Designing an antibody against EspC

One methionine on a helix of the excreted virulence factor EspC is touched by four side chains of the starting antibody, an Fv made of heavy (HC) and light (LC) variable domains. All structures and binding outcomes here come from computation, with no experiment behind them.

The target, possibly one domain of the protein: MLEEKLDTLSQMMAQHMARPFPPGFRGLNIEDEDMVMLDADAYGWATRVLKGPLSAQYRSGLAQLTLACERVLPAIDDQYAAQYYEHVHDMVVLAAEIESLREK

The starting Fv: VH: QVHLVQSGAEVKKPGASVKVSCKASGYTFLLYFVHWVRQAPGQRLEWMGWIIPYYDYARYSQKFQDRVTITRDTSASTAYMELSSLRSEDTAVYYCALTDPENLLGAFDIWGQGTMVTVSS VL: DIVMTQSPDSLAVSLGERATINCKSSQNLYDESIPGDNLAWYQQKPGQPPKLLFYWASTRASGVPDRFSGSGSGTDFTLTISSLQAEDVAVYYCHQSNDYLPTFGGGTKVEIK

Predicted complex (target, then binder):
Amino acid sequence: MLEEKLDTLSQMMAQHMARPFPPGFRGLNIEDEDMVMLDADAYGWATRVLKGPLSAQYRSGLAQLTLACERVLPAIDDQYAAQYYEHVHDMVVLAAEIESLREK
Amino acid sequence: QVHLVQSGAEVKKPGASVKVSCKASGYTFLLYFVHWVRQAPGQRLEWMGWIIPYYDYARYSQKFQDRVTITRDTSASTAYMELSSLRSEDTAVYYCALTDPENLLGAFDIWGQGTMVTVSS
Amino acid sequence: DIVMTQSPDSLAVSLGERATINCKSSQNLYDESIPGDNLAWYQQKPGQPPKLLFYWASTRASGVPDRFSGSGSGTDFTLTISSLQAEDVAVYYCHQSNDYLPTFGGGTKVEIK
């Protein structure tokens, strides 16, 4: 169960890195989030989860990232960008599920 | 092991521009922040800006934003800082430095050797 | 911009004695996404680039001797050298990078008394 989710997260990370960053999103803020930094933070958090369990302090940061993704997604009009950030959100959700399993 | 190697010392006249290079070796160039920091003789460290090479995305200090441009060449693993409209007050050592977003949030772990830029009339 | 204020500007300490360097930020540097405050310390010797000593206020960088310690939270931070050695003569800087907009303190020069 946990190992399958880690393998899935790793595959999603590779798929994410294969996609071009959405045109026109450099310097764009949506719902007070810099869209480049949101992407970079999601990548960094997912990488940390793949490397091992987060400390309890870090889990609050992952929850904040999840909420940020949920705020920005409805405001994205461009179809490619919406799919790009849906994948980002799915990665963050899976990372949070993995951390929830590690708590038990 | 990661190394940053900067271009050599420059002597410039007021009103000119200078472009300093920072070549990274020993790892992937793409996903770290490359910062530029200067230090005038006897003065504090002064942050100028950063670039994330993967995104070609740069931000600048308010003080420098009108005169500085930070760029990169990913095939050469090199970042560049260009400062225009030079004055004598721009005489300083210019450093590049790295932040690895995975390991050292916000801290500058690896520094280039520095590039002395002298602006004299 | 977040203003970083170091004190004292210079400090003379006898070999083997304690050196204490203070850093105050104009804003709270707490960041719930990291295991500490968003503050770093650097050592800089003449003609050299700065060397990282601490990040997240109190987390030691690799290769930094045990006599160095970082402490504090919120707006008030301290770098302590418990027993000053000759090789510790340098200028020390604090640094914050909240919102990826870094600023540095003015530096503290540490000398042998």
């Amino acid at each position: 169960m946990l190992e399958e989710k880690l393998d899935t997260l790793s595959q999603m990370m590779a798929q994410h890195m294969a996609r071009p960053f959405p045109p026109g999103f450099r310097g764009l803020n949506i719902e007070d989030e810099d869209m480049v930094m949101l992407d970079a933070d999601a990548y960094g958090w997912a990488t940390r989860v793949l490397k091992g369990p987060l400390s309890a302090q870090y889990r609050s940061g992952l929850a904040q990232l999840t909420l940020a993704c949920e705020r920005v997604l409805p405001a994205i009009d461009d179809q490619y960008a919406a799919q790009y950030y849906e994948h980002v959100h799915d990665m963050v959700v899976l990372a949070a599920e993995i951390e929830s399993l590690r708590e038990k | 092991q990661v190394h940053l190697v900067q271009s050599g010392a420059e002597v410039k006249k007021p009103g000119a521009s200078v472009k300093v290079s920072c070549k990274a070796s020993g790892y992937t160039f793409l996903l770290y922040f490359v910062h530029w920091v200067r230090q005038a003789p006897g003065q504090r460290l002064e942050w100028m800006g950063w670039i994330i090479p993967y995104y070609d995305y740069a931000r600048y200090s308010q003080k420098f934003q009108d005169r500085v441009t930070i760029t990169r060449d990913t095939s050469a693993s090199t970042a560049y800082m260009e400062l225009s409209s030079l004055r004598s007050e721009d005489t300083a050592v210019y450093y590049c430095a790295l932040t690895d977003p995975e390991n050292l949030l916000g801290a500058f772990d690896i520094w280039g050797q520095g590039t002395m830029v002298t602006v004299s009339s | 911009d977040i203003v970083m204020t170091q004190s004292p500007d210079s400090l003379a300490v006898s070999l083997g004695e304690r050196a204490t360097i203070n850093c105050k930020s104009s804003q709270n540097l707490y960041d719930e996404s990291i295991p500490g405050d968003n503050l770093a310390w650097y050592q800089q010797k003449p003609g050299q680039p700065p060397k990282l000593l601490f990040y997240w206020a109190s987390t030691r960088a690799s290769g930094v001797p045990d006599r160095f310690s970082g402490s504090g939270s919120g707006t008030d931070f301290t770098l302590t050298i418990s027993s000053l050695q000759a090789e510790d003569v340098a200028v020390y800087y604090c640094h914050q990078s909240n919102d990826y907009l870094p600023t540095f303190g003015g530096g503290t020069k540490v000398e042998i008394k």

Numbering is sequential along each chain. Antibody residues carry HC or LC, and unlabelled residues belong to EspC. The methionine is M37, contacted by HC F33, HC W50, HC I52 and LC Y100. Each mutant is built on, and compared with, the best design so far: the parent sequence.

Problem: HC N103 has no stable contact, while LC P35 rests against Y58. What does HC N103S with LC P35N do?

Solution: The mutant comes out ahead in the prediction and becomes the parent sequence. HC S103 grazes Y58, LC N35 lies against Q57, and LC S33 gains a backbone hydrogen bond with G61. Removing proline may let CDR-L1 settle against the helix, though either substitution could be responsible.

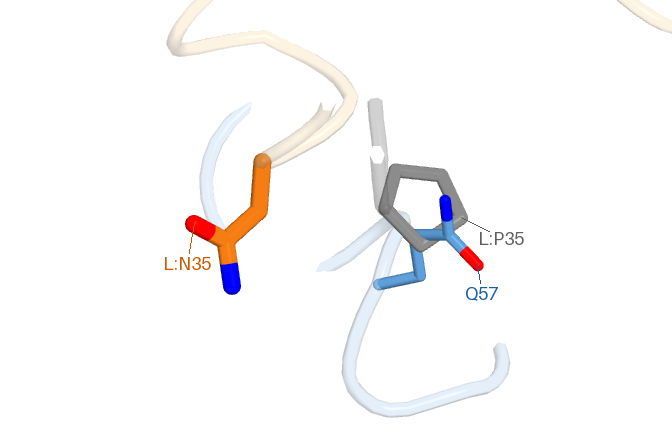
LC P35N near Q57, with the old binder overlaid on the new pose, the old side chain gray, the new one orange and target residues blue. These views use one predicted model apiece and draw its polar contacts as dashes; only those that persist from model to model count as bonds in the text.

Problem: HC R59 forms a salt bridge with D34, HC P101 brushes G44, and LC N35 contacts Q57. How does HC R59D/P101R with LC N35G fare?

Solution: It underperforms badly in silico, and no reliable binding pose emerges. Plausibly, the new aspartate is repelled by D34 and the new arginine by nearby R48 and K51.

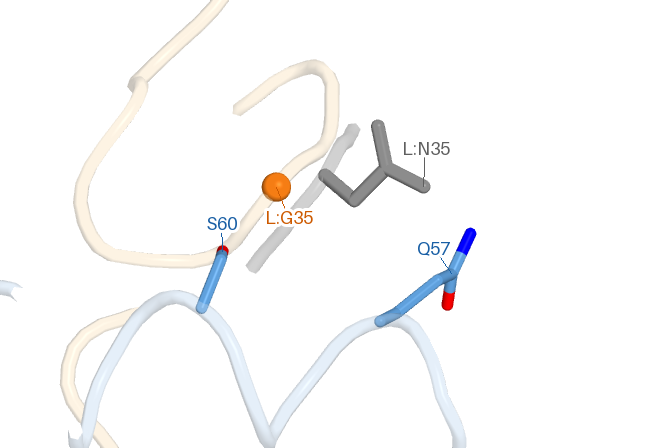
LC N35G with Q57 and S60.

Problem: HC E102 touches T47 and pairs with K51, LC E32 hydrogen-bonds to S60 and Q64, and LC I34 leans on Y58. What follows from HC E102D with LC E32S/I34Y?

Solution: The predicted effect is positive, and all three are carried forward. HC D102 keeps the salt bridge, and the backbone at HC 101 to 103 now hydrogen-bonds to R48. LC S32 bonds to S60 and Q64. LC Y34 lies against W45, R48 and Y58 and bonds to R48 and Q57, although LC W56 loses Y58. The shorter acid may draw CDR-H3 closer while the ring covers more surface, but their contributions cannot be separated.

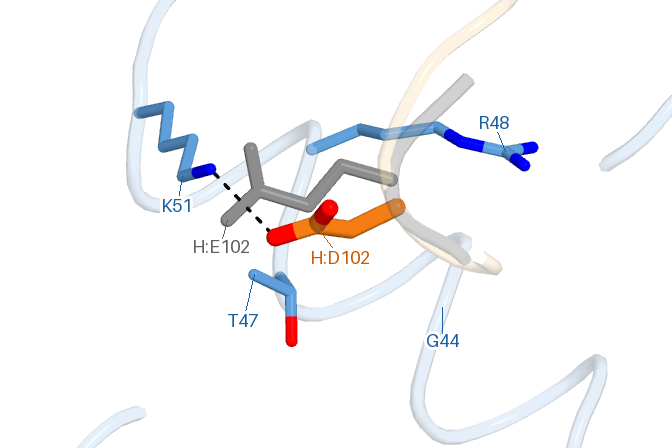
HC E102D with G44, T47, R48 and K51.

Problem: HC F33 sits against M37, and LC N35 against Q57. What happens with HC F33L and LC N35Y?

Solution: This mutant comes out behind in the prediction. HC L33 makes no lasting contact, LC Y35 moves to S60, and HC S103 loses its bond to R48. Leucine may be too short here, or the added tyrosine may displace neighboring loops.

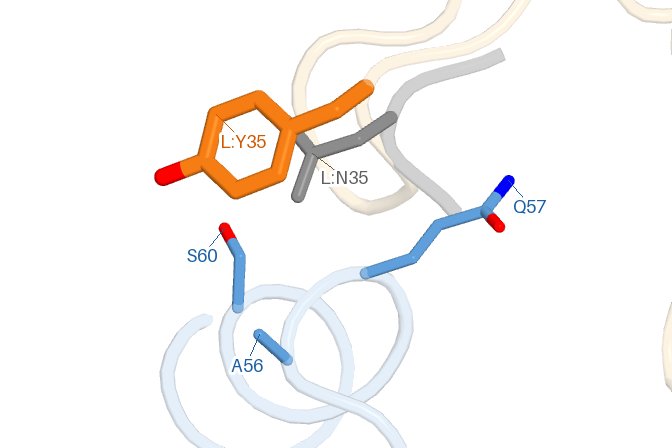
LC N35Y with A56, Q57 and S60.

Problem: The backbone of HC P101 bonds to R48, LC S33 bonds to G61 and Q64, and LC N35 meets Q57. What about HC P101H with LC S33N/N35Y?

Solution: The predicted effect is negative. HC H101 only skims R48, HC S103 and HC L104 lose their contacts with it, and LC N33 trades G61 for S60. Proline may shape CDR-H3 around the arginine, though the previous mutant also lost an R48 bond with LC N35Y present.

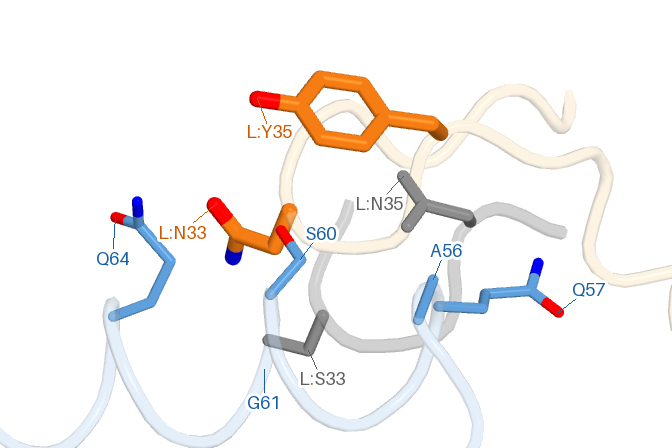
LC S33N/N35Y with A56, Q57, S60, G61 and Q64.

Problem: HC L31 contacts Y43, HC Y54 contacts M17, and HC S103 bonds to R48 through its backbone. How does HC L31N/Y54L/S103V compare?

Solution: It underperforms in silico. The first two positions keep their partners, but HC V103 drops the R48 bond, and its neighbors lose T47 and Y58. Branched valine may distort this stretch of CDR-H3.

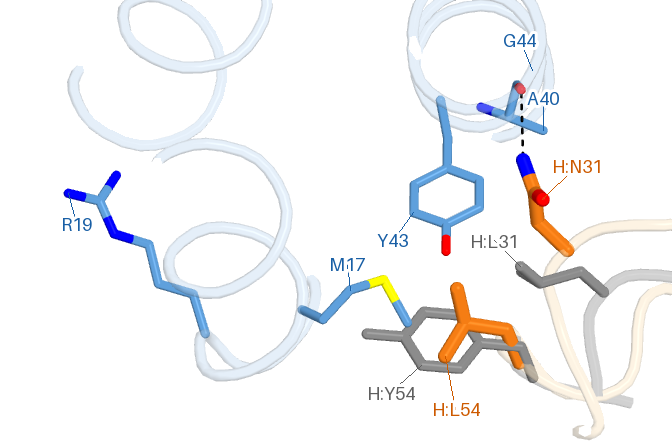
HC L31N/Y54L with M17, R19, A40, Y43 and G44.

Problem: HC Y57 spans R26, G27, D34 and V36, hydrogen-bonding to D34. HC S103 bonds to R48, and LC S33 to G61 and Q64. What does HC Y57W/S103D with LC S33T bring?

Solution: The mutant comes out far behind in the prediction. HC W57 reaches M37 but gives up R26 and the D34 bond, and LC T33 loses its Q64 bond. HC D103 forms a salt bridge with R48, yet HC P101 and LC Y34 stop bonding to that arginine. The new charge pair apparently cannot repay these losses.

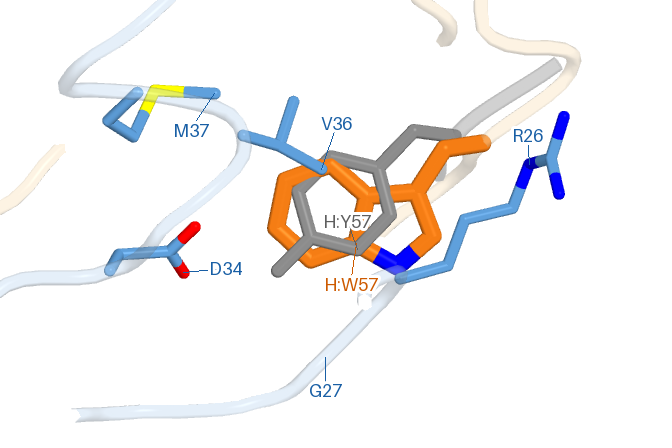
HC Y57W with R26, G27, D34, V36 and M37.

Problem: HC Y54 touches M17, LC S32 bonds to S60 and Q64, and LC Y100 contacts M37 and bonds to D41. What comes of HC Y54V with LC S32N/Y100L?

Solution: The mutant underperforms in silico. HC V54 loses M17, probably for lack of reach, and LC N32 bonds only to S60. LC L100 keeps M37 but has no hydroxyl for D41. Any of these losses could contribute.

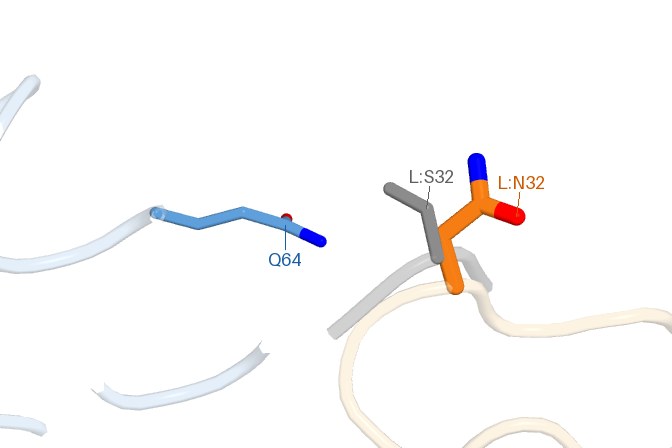
LC S32N with Q64.

Problem: HC Y54 meets M17, HC Y57 covers the R26 and D34 loops, and HC D102 pairs with K51. What is the effect of HC Y54F/Y57K/D102T?

Solution: The predicted effect is strongly negative. HC F54 retains M17. HC K57 gains a salt bridge with D34 but packs only against V36, and HC T102 swaps the K51 salt bridge for a hydrogen bond and loses R48. Losing both ring surface and the acid likely outweighs the new pairing.

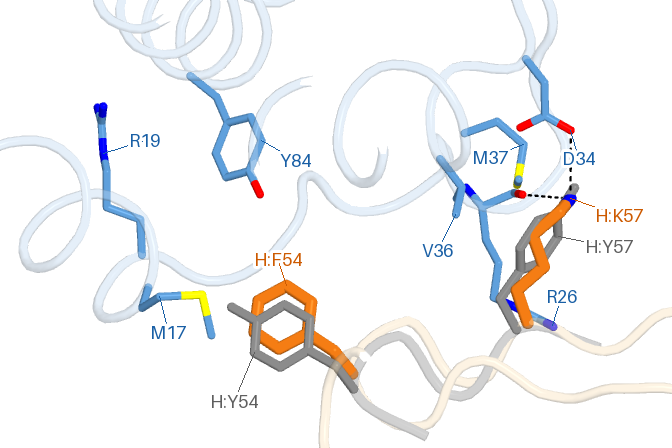
HC Y54F/Y57K with M17, R19, R26, D34, V36, M37 and Y84.

Problem: HC P101 bonds to R48, LC Y34 lies among W45, R48 and Y58, and LC N35 touches Q57. Where does HC P101E with LC Y34Q/N35Q land?

Solution: It lands behind the parent sequence in the prediction. HC E101 pairs with K51 instead of bonding to R48, LC Q34 makes only glancing contacts, and LC Q35 shifts to S60. Glutamine probably cannot replace a flat ring against this aromatic patch.

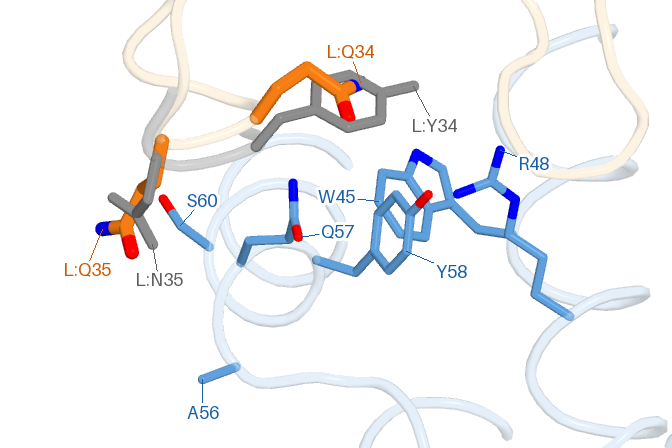
LC Y34Q/N35Q with W45, R48, A56, Q57, Y58 and S60.

Problem: HC L31 rests on Y43, and HC I52 on M37. Both stay hydrophobic in HC L31I/I52F, so what changes?

Solution: The mutant underperforms by a wide margin in silico. HC I31 keeps Y43, but HC F52 moves to A40, HC W50 loses M37, and CDR-H3 sheds contacts. The ring may be too bulky for the cluster around the methionine.

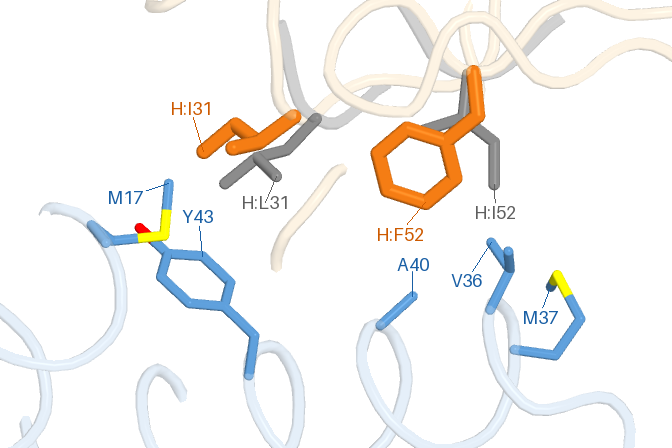
HC L31I/I52F with M17, V36, M37, A40 and Y43.

Problem: HC L31 touches Y43, HC Y55 lies against F21, V36, D39 and A40 and bonds to D39, and LC Y34 covers W45, R48 and Y58. How does HC L31I/Y55R with LC Y34D do?

Solution: It comes out far behind in the prediction. HC R55 forms a salt bridge with D39 but leaves V36 and A40, HC Y57 loses much of its footing, and LC D34 has no stable partner. Charges seem poor substitutes for these two rings.

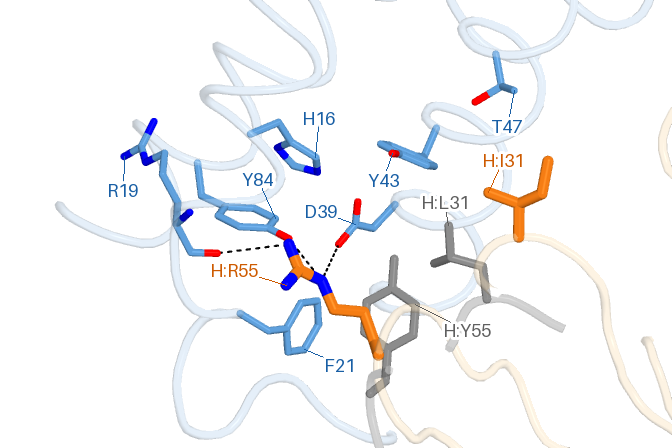
HC L31I/Y55R with H16, R19, F21, D39, Y43, T47 and Y84.

Problem: LC Y30 makes no consistent contact, LC S32 bonds to S60 and Q64, and LC N35 meets Q57. What does LC Y30L/S32E/N35G do?

Solution: The predicted effect is negative. LC L30 still has no partner, LC E32 bonds only to S60, and LC G35 barely reaches the target. HC S103 and LC Y34 lose bonds to R48, perhaps because a looser CDR-L1 supports them less well.

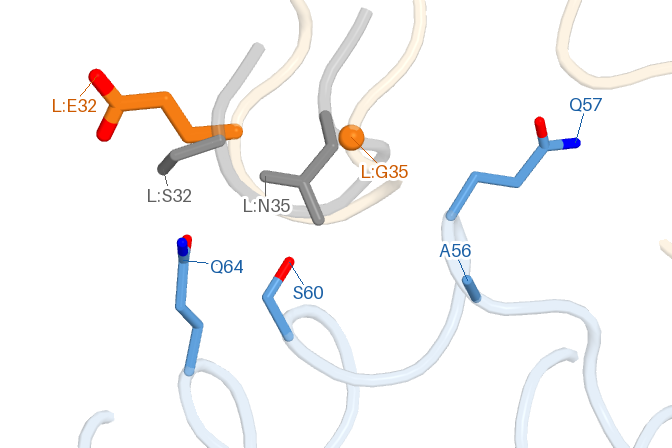
LC S32E/N35G with A56, Q57, S60 and Q64.

Problem: HC Y55 sits between F21 and the D39 helix, LC S32 bonds to S60 and Q64, and LC Y34 covers the W45 patch. What results from HC Y55Q with LC S32N/Y34K?

Solution: The mutant underperforms heavily in silico. HC Q55 still bonds to D39 but loses A40, HC Y57 loses D34, and LC N32 only brushes Q64. LC K34 leaves the patch to pair with D41. Again, polar contacts appear unable to replace aromatic packing.

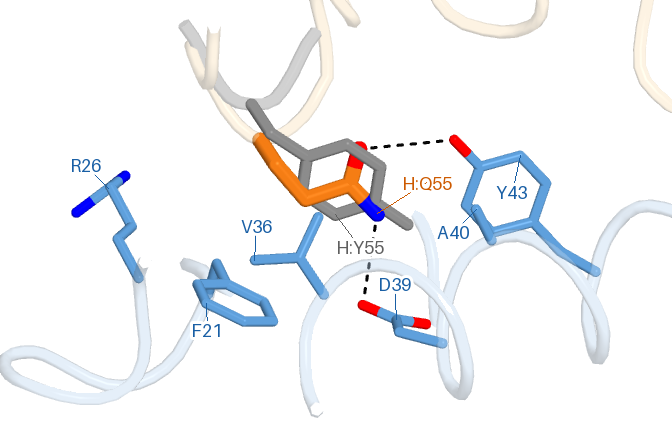
HC Y55Q with F21, R26, V36, D39, A40 and Y43.

Problem: HC I52 contacts M37, and LC Y34 contacts W45, R48, Q57 and Y58. What about HC I52W with LC Y34D?

Solution: The predicted effect is sharply negative, with no trustworthy pose to inspect. Crowding beside M37 and losing the LC ring are both plausible causes, consistent with earlier mutants at these positions.

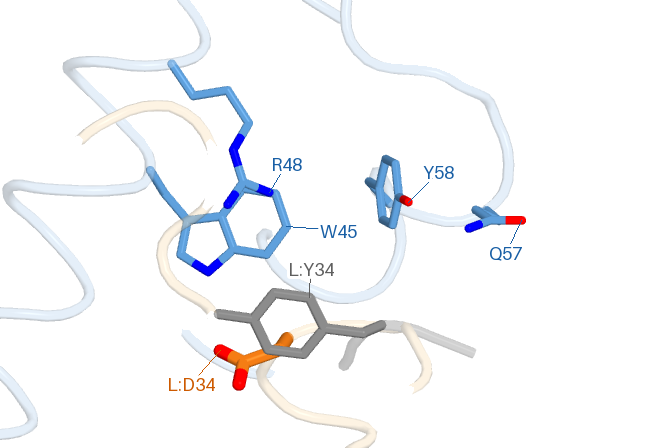
LC Y34D with W45, R48, Q57 and Y58.

Problem: HC Y54 touches M17, HC D56 grazes R26, and LC N35 touches Q57. How does HC Y54D/D56L with LC N35S compare?

Solution: It falls far behind in the prediction. HC D54 barely meets M17, HC L56 still grazes R26, and LC S35 bonds to S60. Bonds from HC Y55 to A40 and HC S103 to R48 disappear. An acid likely suits methionine poorly, though the contacts do not fully explain so large a drop.

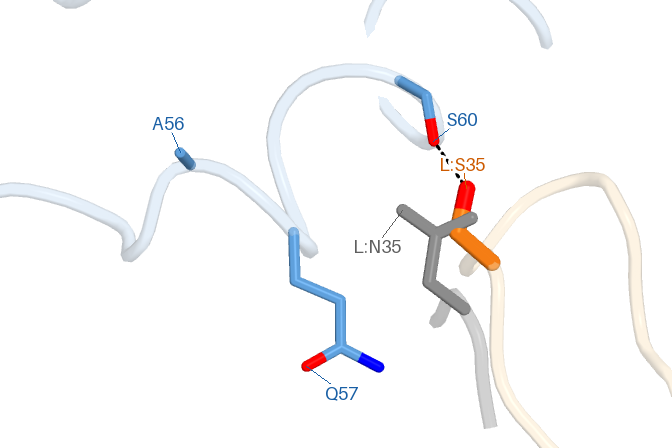
LC N35S with A56, Q57 and S60.

Problem: HC F33 rests on M37, HC G106 has no stable contact, and LC S32 bonds to S60 and Q64. What happens with HC F33Y/G106K and LC S32L?

Solution: The mutant outperforms the parent sequence in silico and replaces it. HC Y33 only brushes M37 and A40, HC K106 has no steady partner, and LC L32 lies against Q64 without the serine's hydrogen bonds. LC S33 also loses its Q64 bond. These contacts do not explain the gain.

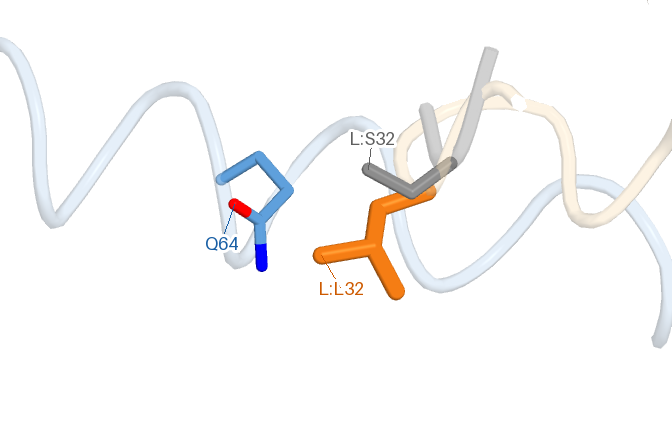
LC S32L with Q64.

That mutant is the best overall. It carries HC F33Y/E102D/N103S/G106K and LC E32L/I34Y/P35N, and comes out far ahead of the start in the prediction, with a confidently modelled interface.

The final Fv: VH: QVHLVQSGAEVKKPGASVKVSCKASGYTFLLYYVHWVRQAPGQRLEWMGWIIPYYDYARYSQKFQDRVTITRDTSASTAYMELSSLRSEDTAVYYCALTDPDSLLKAFDIWGQGTMVTVSS VL: DIVMTQSPDSLAVSLGERATINCKSSQNLYDLSYNGDNLAWYQQKPGQPPKLLFYWASTRASGVPDRFSGSGSGTDFTLTISSLQAEDVAVYYCHQSNDYLPTFGGGTKVEIK

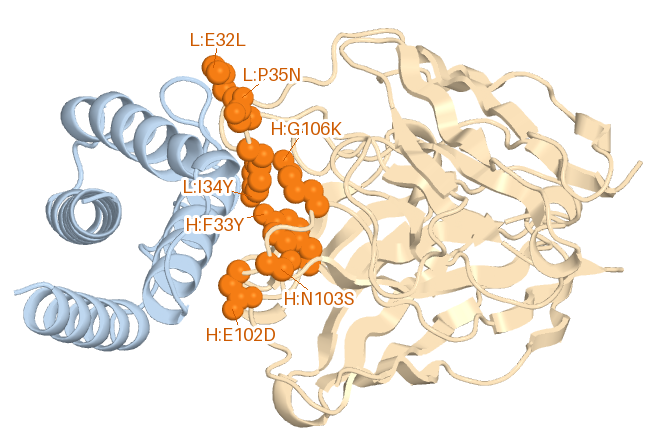
The final complex, with the target pale blue, the binder pale orange and side chains that differ from the start as orange spheres.

Since every mutant combines substitutions, what EspC wants from a binder is inferred from patterns. The predictions favor tyrosines that both pack and hydrogen-bond: HC Y55 at F21 and D39, HC Y57 at the R26 and D34 loops, and LC Y34 at W45, R48 and Y58. Around M37 they favor HC W50, LC Y100 and a compact hydrophobe at HC 52, with HC L31 on Y43 and a ring at HC 54 on M17.

They also favor a base at HC 59 for D34, an acid at HC 102 for K51, and proline, aspartate and serine at HC 101 to 103, whose backbone holds R48. Along the Q57 to Q64 stretch, LC S33 and LC N35 are preferred, while LC 32 accepts serine or leucine. The predictions argue against bulky rings at HC 52, like charges facing each other, and trading a well-packed tyrosine for a new salt bridge.